Researcher: The target is a periplasmic heavy metal sensor from unclassified Acidobacteriota, possibly one domain of it.

Target sequence: MKKVVTAFLLLILLSPAAFPQQNQRELRGRNAVTRRPIEDVVLGFYISQFQQVADVSDEVFAKVLPFLRQFIQERFEITNRRRRALNQIQTLVQRNDSDEEIKRAIQEIDNADSDLQANQKKFLFNIDPFLSPRQQARVRMFQVMSDQRIRQMLDRIQNSGNRQAIPPER

Starting binder: MSKFQKESLKELKKELKELLKELPDNHPLSKPAKKMLKIIDKAEKNDGKPLTAAQWFAIIWIIAYFEAELAQQ

Predicted complex (target, then binder):
């Protein structure tokens, strides 16, 4: 099973339409143990949709791409920390564990939420110099709706005991 | 769609079909694998046009589902 899923993701990463040739080589060069296939697919989504939505040239998009990669990488790390803290709270409350351990887990969620806000602000700050105000507005609308949609899907899959095998229409 | 992209989609279709031959019909991965095949078929019919946002969200869901199911095993 893992070999088949890995093969799917390698084939997606080899697709030139989803990733420009230069960016595909860079993505494949990052052979980090913690890198997950879902991170690559979400990055592929942003690469595929960002240029069209923001209406930017290939030259401008090449300047944005490193910040987009950093944004996605950091966002998954923070989201994973948040998910682990939520799972820990559920366990701690069920076991009636110490208030101090529960407070630490709550603090980790609050830290992760603060980090998500900072992650978004950093991304927009870094790319805004390359964009007109109109393009900046399009990016903000796209990023908010896409991030919300993706987080909702991942939360439903990861936190549901009865996961849907077929994507919801919404 | 480039010649390379078309060949890559053919390979992915082949791997998905081989996976479905090995899985019982009620396996948790059978339905999402069939859905992925439908997405690939639609992409091939679009002949070089980019995937839509809806198609991308379906792909993201399917990959996330695969990861979650494999982590349980």

Modeller: All structures and changes in binding described here are computed, not measured.

Researcher: The binder's P50 sits in a loop, with no stable target contact. How does P50L alter the interaction?

Modeller: The predicted interaction is greatly diminished, so the starting design remains the reference. The leucine only grazes the target's S48 and Q52, and the binder shifts position. Such faint contacts do not explain the loss.

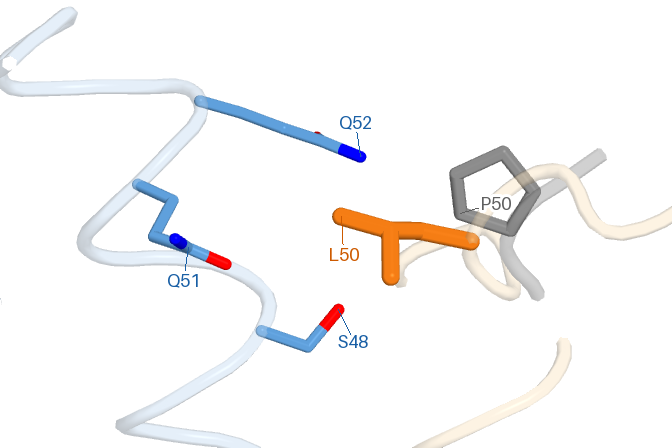
P50L with target S48, Q51 and Q52; in close-ups the old side chain is gray, the new one orange and target residues blue. In every panel, a dashed line is a polar contact in that particular model; the discussion ignores those that don't recur across predictions.

Researcher: E11, in the binder's first helix, also lacks a lasting contact. Is binding preserved, improved or reduced following E11R?

Modeller: Reduced, the prediction says. The arginine finds no steady partner either, yet the binder adopts a different pose. Reversing the charge may matter indirectly, but no contact shows how.

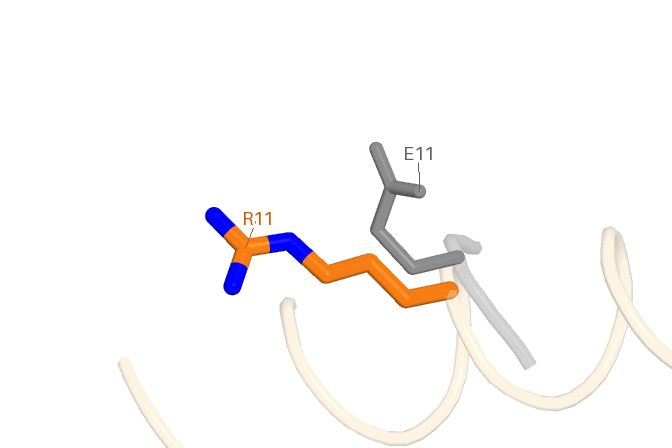
E11R, with the old binder laid onto the new pose and no target residue near enough to draw.

Researcher: In the binder's third helix, I62 rests on the target's P167 and L70 on its M1. Is I62W+L70W a weaker or stronger partner?

Modeller: Far weaker, by prediction, with no reliable placement on the target. Two bulky rings may be more than these positions can hold, though either could be responsible.

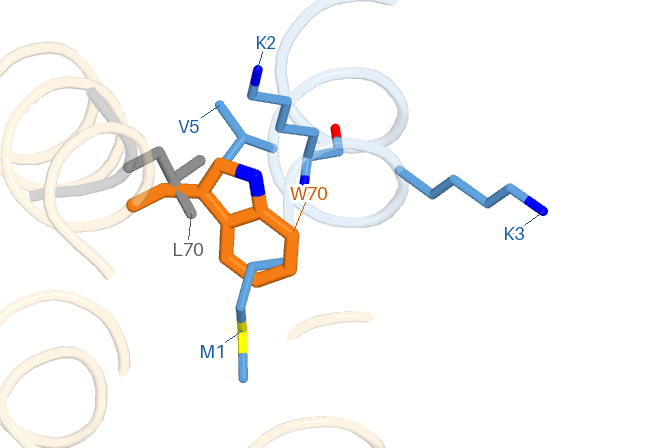
L70W laid onto the earlier design's pose, with target M1, K2, K3 and V5.

Researcher: The binder's L19, in the first helix, touches the target's M1, while its F66, in the third, has no regular partner. Characterise the effect of L19A+F66Y.

Modeller: Very unfavourable: modelled binding suffers badly. A19 meets the target's K3 and V4, and Y66 its F8. The binder's L9, L16 and M36 also pick up contacts along the target's greasy N-terminal stretch. Extra contact there evidently guarantees nothing, and the two substitutions cannot be separated.

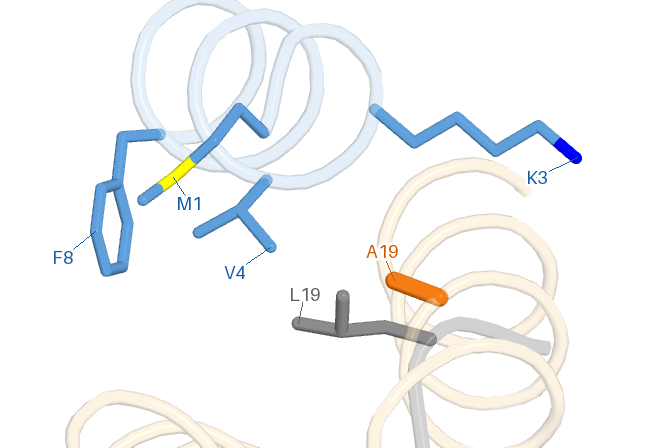
L19A with target M1, K3, V4 and F8.

Researcher: The binder's loop residue L23 has no settled contact, and its third-helix E69 forms a salt bridge with the target's R163. What does L23M+E69Q do to the interaction?

Modeller: It is expected to be much diminished. M23 engages nothing consistently, and the uncharged Q69 merely brushes R163. The binder's F57 gains target I150, but its A58 leaves P167, A68 leaves R163, and E67 loses a salt bridge to R36. Losing both charge pairs could explain this, although the methionine may contribute.

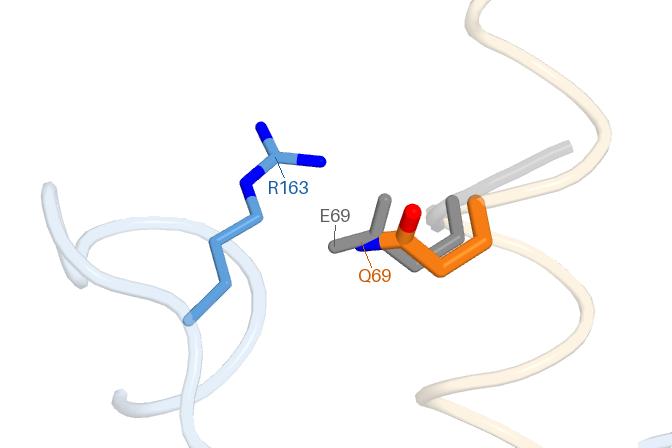
E69Q with target R163.

Researcher: A58, in the binder's third helix, lies against the target's P167. Does A58Y preserve, improve or reduce binding?

Modeller: It improves predicted binding, and this mutant becomes the reference. The tyrosine spans the target's P167, P168 and E169. Aromatic rings stack well against prolines, which probably helps. The pose also shifts: the binder's S2 hydrogen-bonds to target Q51, and its F4 reaches target D58 and F61. Meanwhile, the binder's K31 and P32 leave target I166 and A165, and its W61 loses a hydrogen bond to the Q164 backbone.

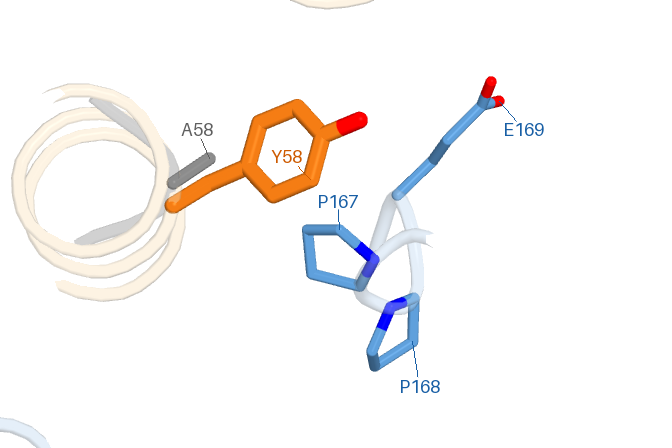
A58Y with target P167, P168 and E169.

Researcher: The binder's loop residue P28 skims the target's I166. Its third-helix W56 covers target G44, F45 and S48, and hydrogen-bonds to that serine. Is P28Y+W56V weaker or stronger?

Modeller: Much weaker, it appears, as no dependable complex is predicted. Valine can neither fill the space over a glycine as tryptophan does nor supply its side-chain hydrogen bond. That is the likelier cause, but P28Y is not tested alone.

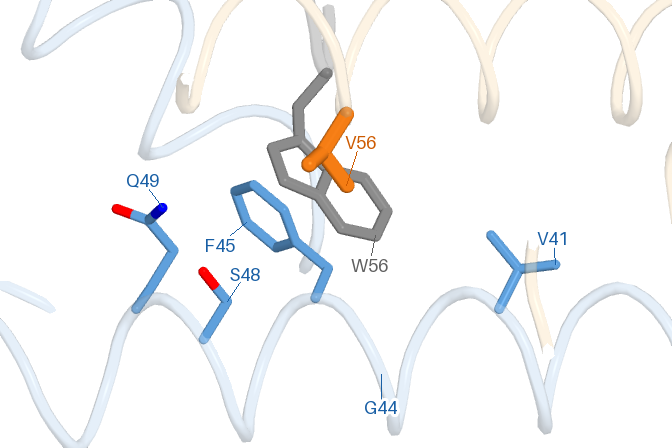
W56V with target V41, G44, F45, S48 and Q49.

Researcher: In the reference, the binder's first-helix F4 contacts the target's D58, F61, A62 and L65, while its E69 now has no steady partner. How would you characterise F4I+E69D?

Modeller: Unfavourable: computed binding suffers. I4 keeps only target F61 and L65. D69 forms a salt bridge with target R163, the binder's Q5 and S8 reach I47, and its I60 reaches V41. These gains may not make up for losing the broad ring, though the aspartate could carry its own cost.

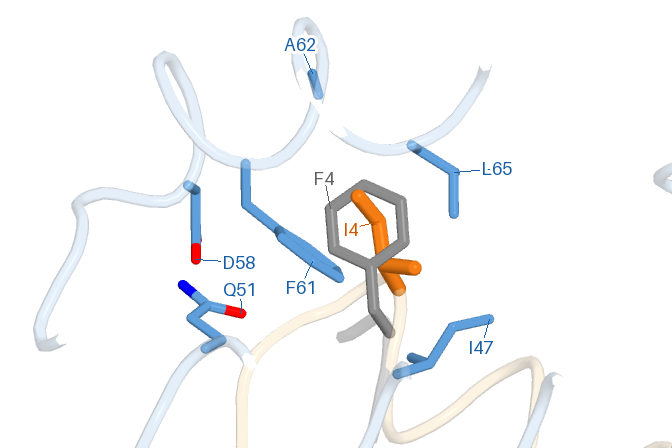
F4I with target I47, Q51, D58, F61, A62 and L65.

Researcher: E15, in the binder's first helix, leans on the target's P37. How does E15H change the interaction?

Modeller: It is diminished in the model. The histidine lies against target D40 and V41 instead, and the pose shifts. The binder's S2 gains a hydrogen bond to target D58, and its S8 meets I47 and S48. However, its F4 loses target L65, Q5 loses S48, and K35 loses a salt bridge to E169. The cost may lie in that wider rearrangement.

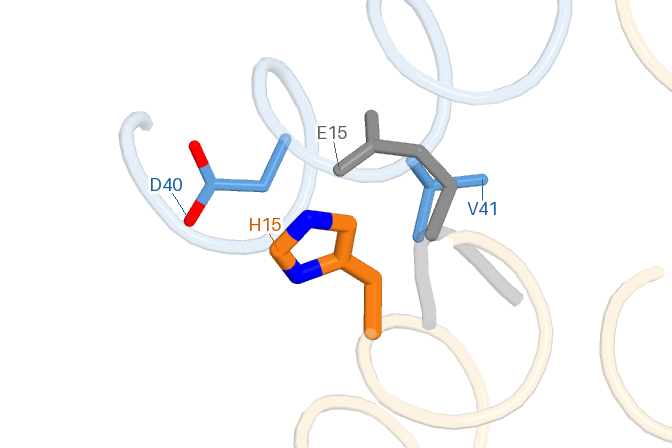
E15H with target D40 and V41, the old binder laid onto the new pose.

Researcher: The binder's third-helix A53 lightly contacts the target's F45 and Q49. Is binding preserved, improved or reduced with A53V?

Modeller: Roughly preserved, as predicted, and the substitution is not kept. Valine sits more fully against both residues, and the binder's A54 reaches target R170. There seems to be room for a slightly larger side chain, but little reward.

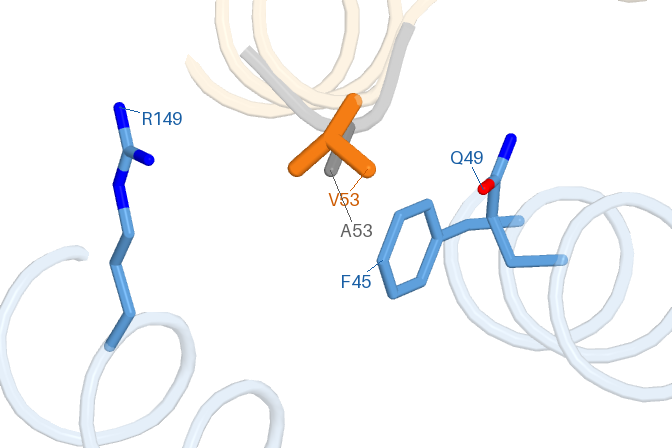
A53V with target F45, Q49 and R149.

Researcher: K35, in the binder's second helix, pairs with the target's E169. Does K35V make a weaker or stronger partner?

Modeller: A far weaker one, the modelling suggests. Valine makes no lasting contact, and the binder moves. Its L12, I63 and A68 gain target L11, F8 and R163 respectively, while its S2 loses Q51 and its F4 loses D58 and F61. Valine is a poor helix former, so the damage may extend beyond the missing salt bridge.

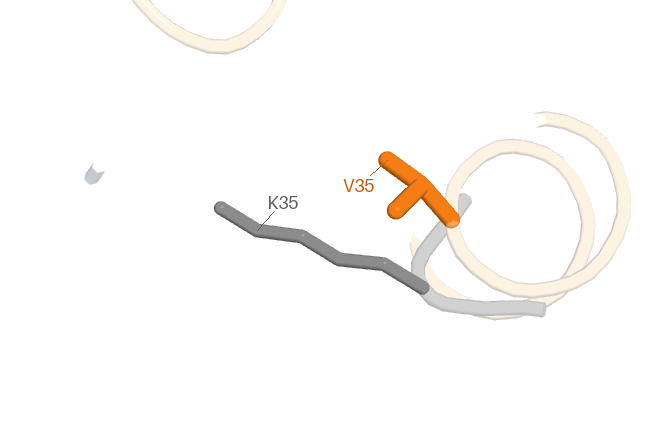
K35V, with the old binder laid onto the new pose and no target residue within drawing range.

Researcher: The binder's third-helix W61 nestles against the target's M153, I157 and P167. Characterise the effect of W61F.

Modeller: Neutral: expected binding is about unaltered, and tryptophan stays. Phenylalanine keeps those partners and adds target I166. The binder's Y58 gains hydrogen bonds to the target backbone at P167 and E169, while its Y65 trades contact with R163 for a hydrogen bond to the N162 backbone. Either aromatic ring seems to suit this nonpolar patch.

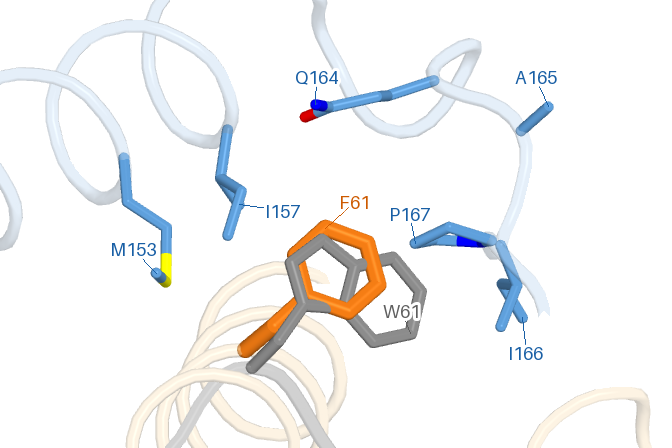
W61F with target M153, I157, Q164, A165, I166 and P167.

Researcher: The binder's F66 still has no consistent target contact. State how F66M alters the interaction.

Modeller: The computed interaction is sharply diminished, and the binder cannot be placed with confidence. Interface contacts do not account for this. The phenylalanine may support the binder's own fold, which would also fit the poor result for the mutant containing F66Y.

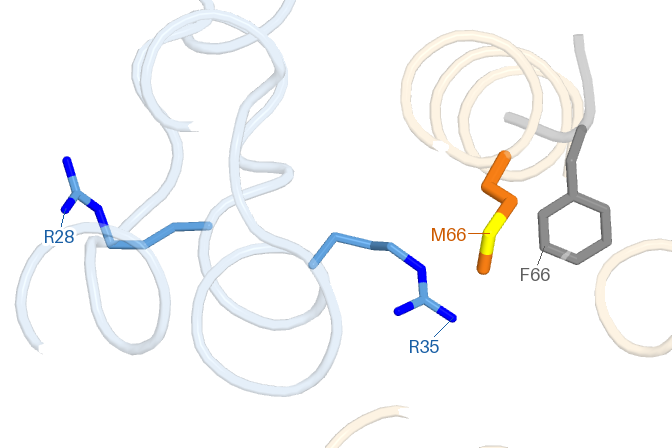
F66M with target R28 and R35.

Researcher: Back in the binder's first helix, F4 touches target D58, F61, A62 and L65, and K21 touches nothing steadily. Does F4I+K21R preserve, improve or reduce binding?

Modeller: Predicted binding is reduced. I4 contacts only target I47 and F61, and R21 remains unengaged. Both mutants containing F4I cover less of this patch and fare worse, which points to the ring, although neither isolates it.

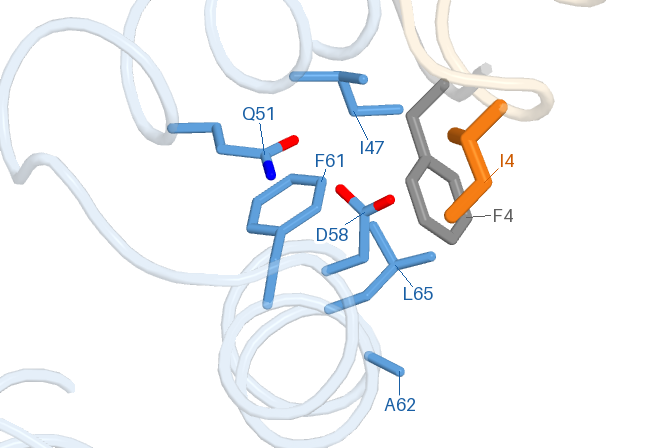
F4I with target I47, Q51, D58, F61, A62 and L65.

Researcher: In the binder's third helix, F57 lies against target F45, R149, I150 and M153, and I63 against target P37, I38 and V41. Is F57E+I63N weaker or stronger?

Modeller: Far weaker, apparently, with no trustworthy bound arrangement predicted. Both substitutions put polar groups against largely hydrophobic surfaces, where shedding water is costly. Even the nearby R149 does not seem to compensate for the glutamate. How the loss divides between them is unknown.

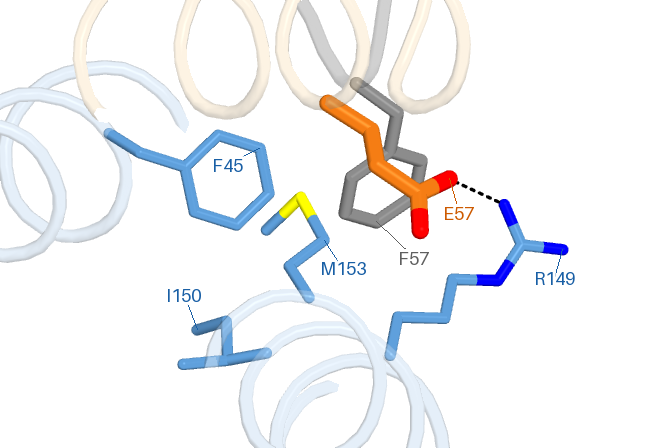
F57E with target F45, R149, I150 and M153.

Researcher: The binder's first-helix S8 just brushes target G44, I47 and S48, and its I63 sits on target P37, I38 and V41. What is the effect of S8A+I63V?

Modeller: Favourable: modelled binding improves, and this becomes the reference, with Y58 retained. A8 settles against target I47, and V63 keeps all three partners. Alanine favours helices and suits a nonpolar neighbour, while valine stays hydrophobic with less bulk, so either could help. The binder's K35 and Y58 both lose target E169, suggesting that those contacts are dispensable.

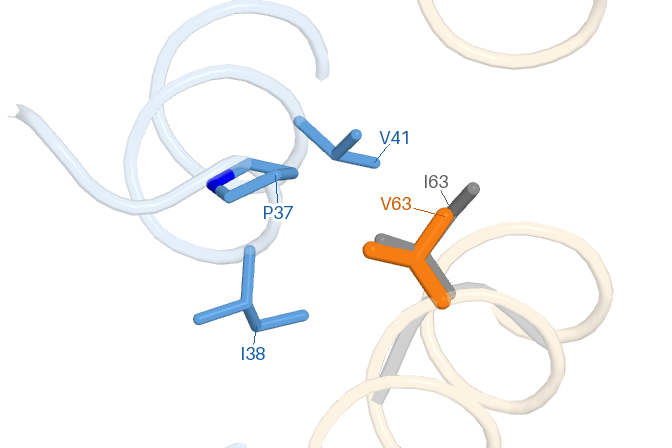
I63V with target P37, I38 and V41.

Researcher: In this reference, the binder's P50 grazes the target's Q52. How does P50L alter the interaction here?

Modeller: It leaves the predicted interaction about unaltered, so proline stays. Leucine rests against Q52, the binder's Y58 gains target P168, and its W56 loses V41. The same substitution is very costly in the starting design, so its effect seems to depend on the surrounding sequence and pose.

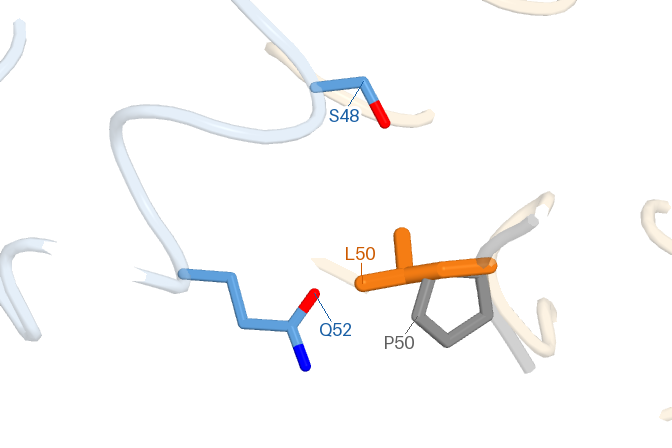
P50L with target S48 and Q52.

Researcher: The binder's third-helix E67 forms a salt bridge with target R36, touches P37 and I38, and hydrogen-bonds to the I38 backbone. Is binding preserved, improved or reduced following E67I?

Modeller: Greatly reduced, according to the prediction. Isoleucine retains only P37. The binder's W61 gains target R156, but its I60 loses M153. A carboxylate can both pair with the arginine and accept a backbone hydrogen bond at the start of the target's helix. Isoleucine can do neither, which probably explains the loss.

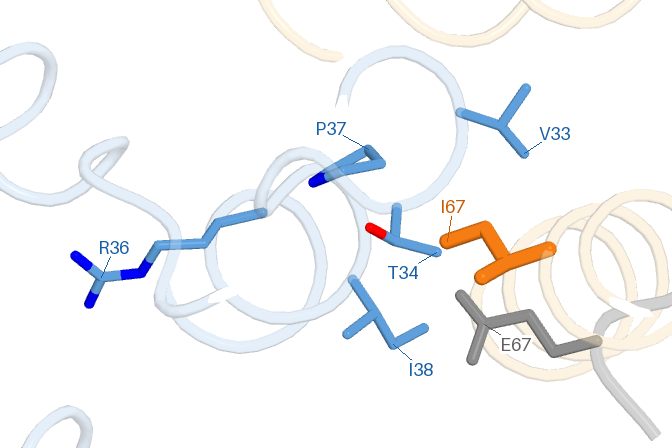
E67I with target V33, T34, R36, P37 and I38.

Researcher: Which design is best overall?

Modeller: The one carrying S8A+A58Y+I63V, which is predicted to bind far better than the start.

Final binder: MSKFQKEALKELKKELKELLKELPDNHPLSKPAKKMLKIIDKAEKNDGKPLTAAQWFYIIWIVAYFEAELAQQ

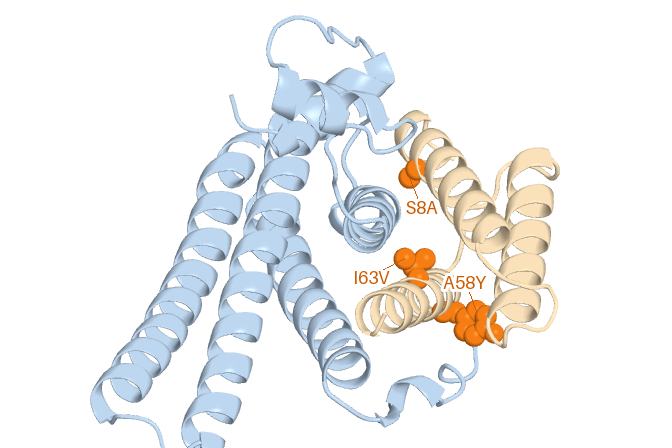
The whole final complex, with the target pale blue, the binder pale orange and side chains that differ from the start as orange spheres.

Researcher: What does this target want from a binder?

Modeller: The predictions favour a largely hydrophobic third helix. The binder's W56, F57 and I60 together cover the target's V41, V42, G44, F45, I150 and M153. Binder position 61 accepts either tryptophan or phenylalanine against target M153 and I157, position 58 prefers tyrosine to alanine beside P167, and position 63 takes valine or isoleucine against P37, I38 and V41.

Around that core, they favour the binder's E67 against target R36 and the I38 backbone. In the first helix, they lean towards phenylalanine at position 4, against target F61 and L65, and alanine at position 8, beside I47, though that evidence comes from paired substitutions.

They disfavour removing the charge at binder position 67 and replacing E11, E15, K35 or F66 in the ways tried, even where direct contact is slight or absent. Paired substitutions also warn against polar residues at 57 and 63, a small one at 56, and tryptophans at 62 and 70. New contacts alone, especially with the target's N-terminal stretch, are a poor guide to predicted binding.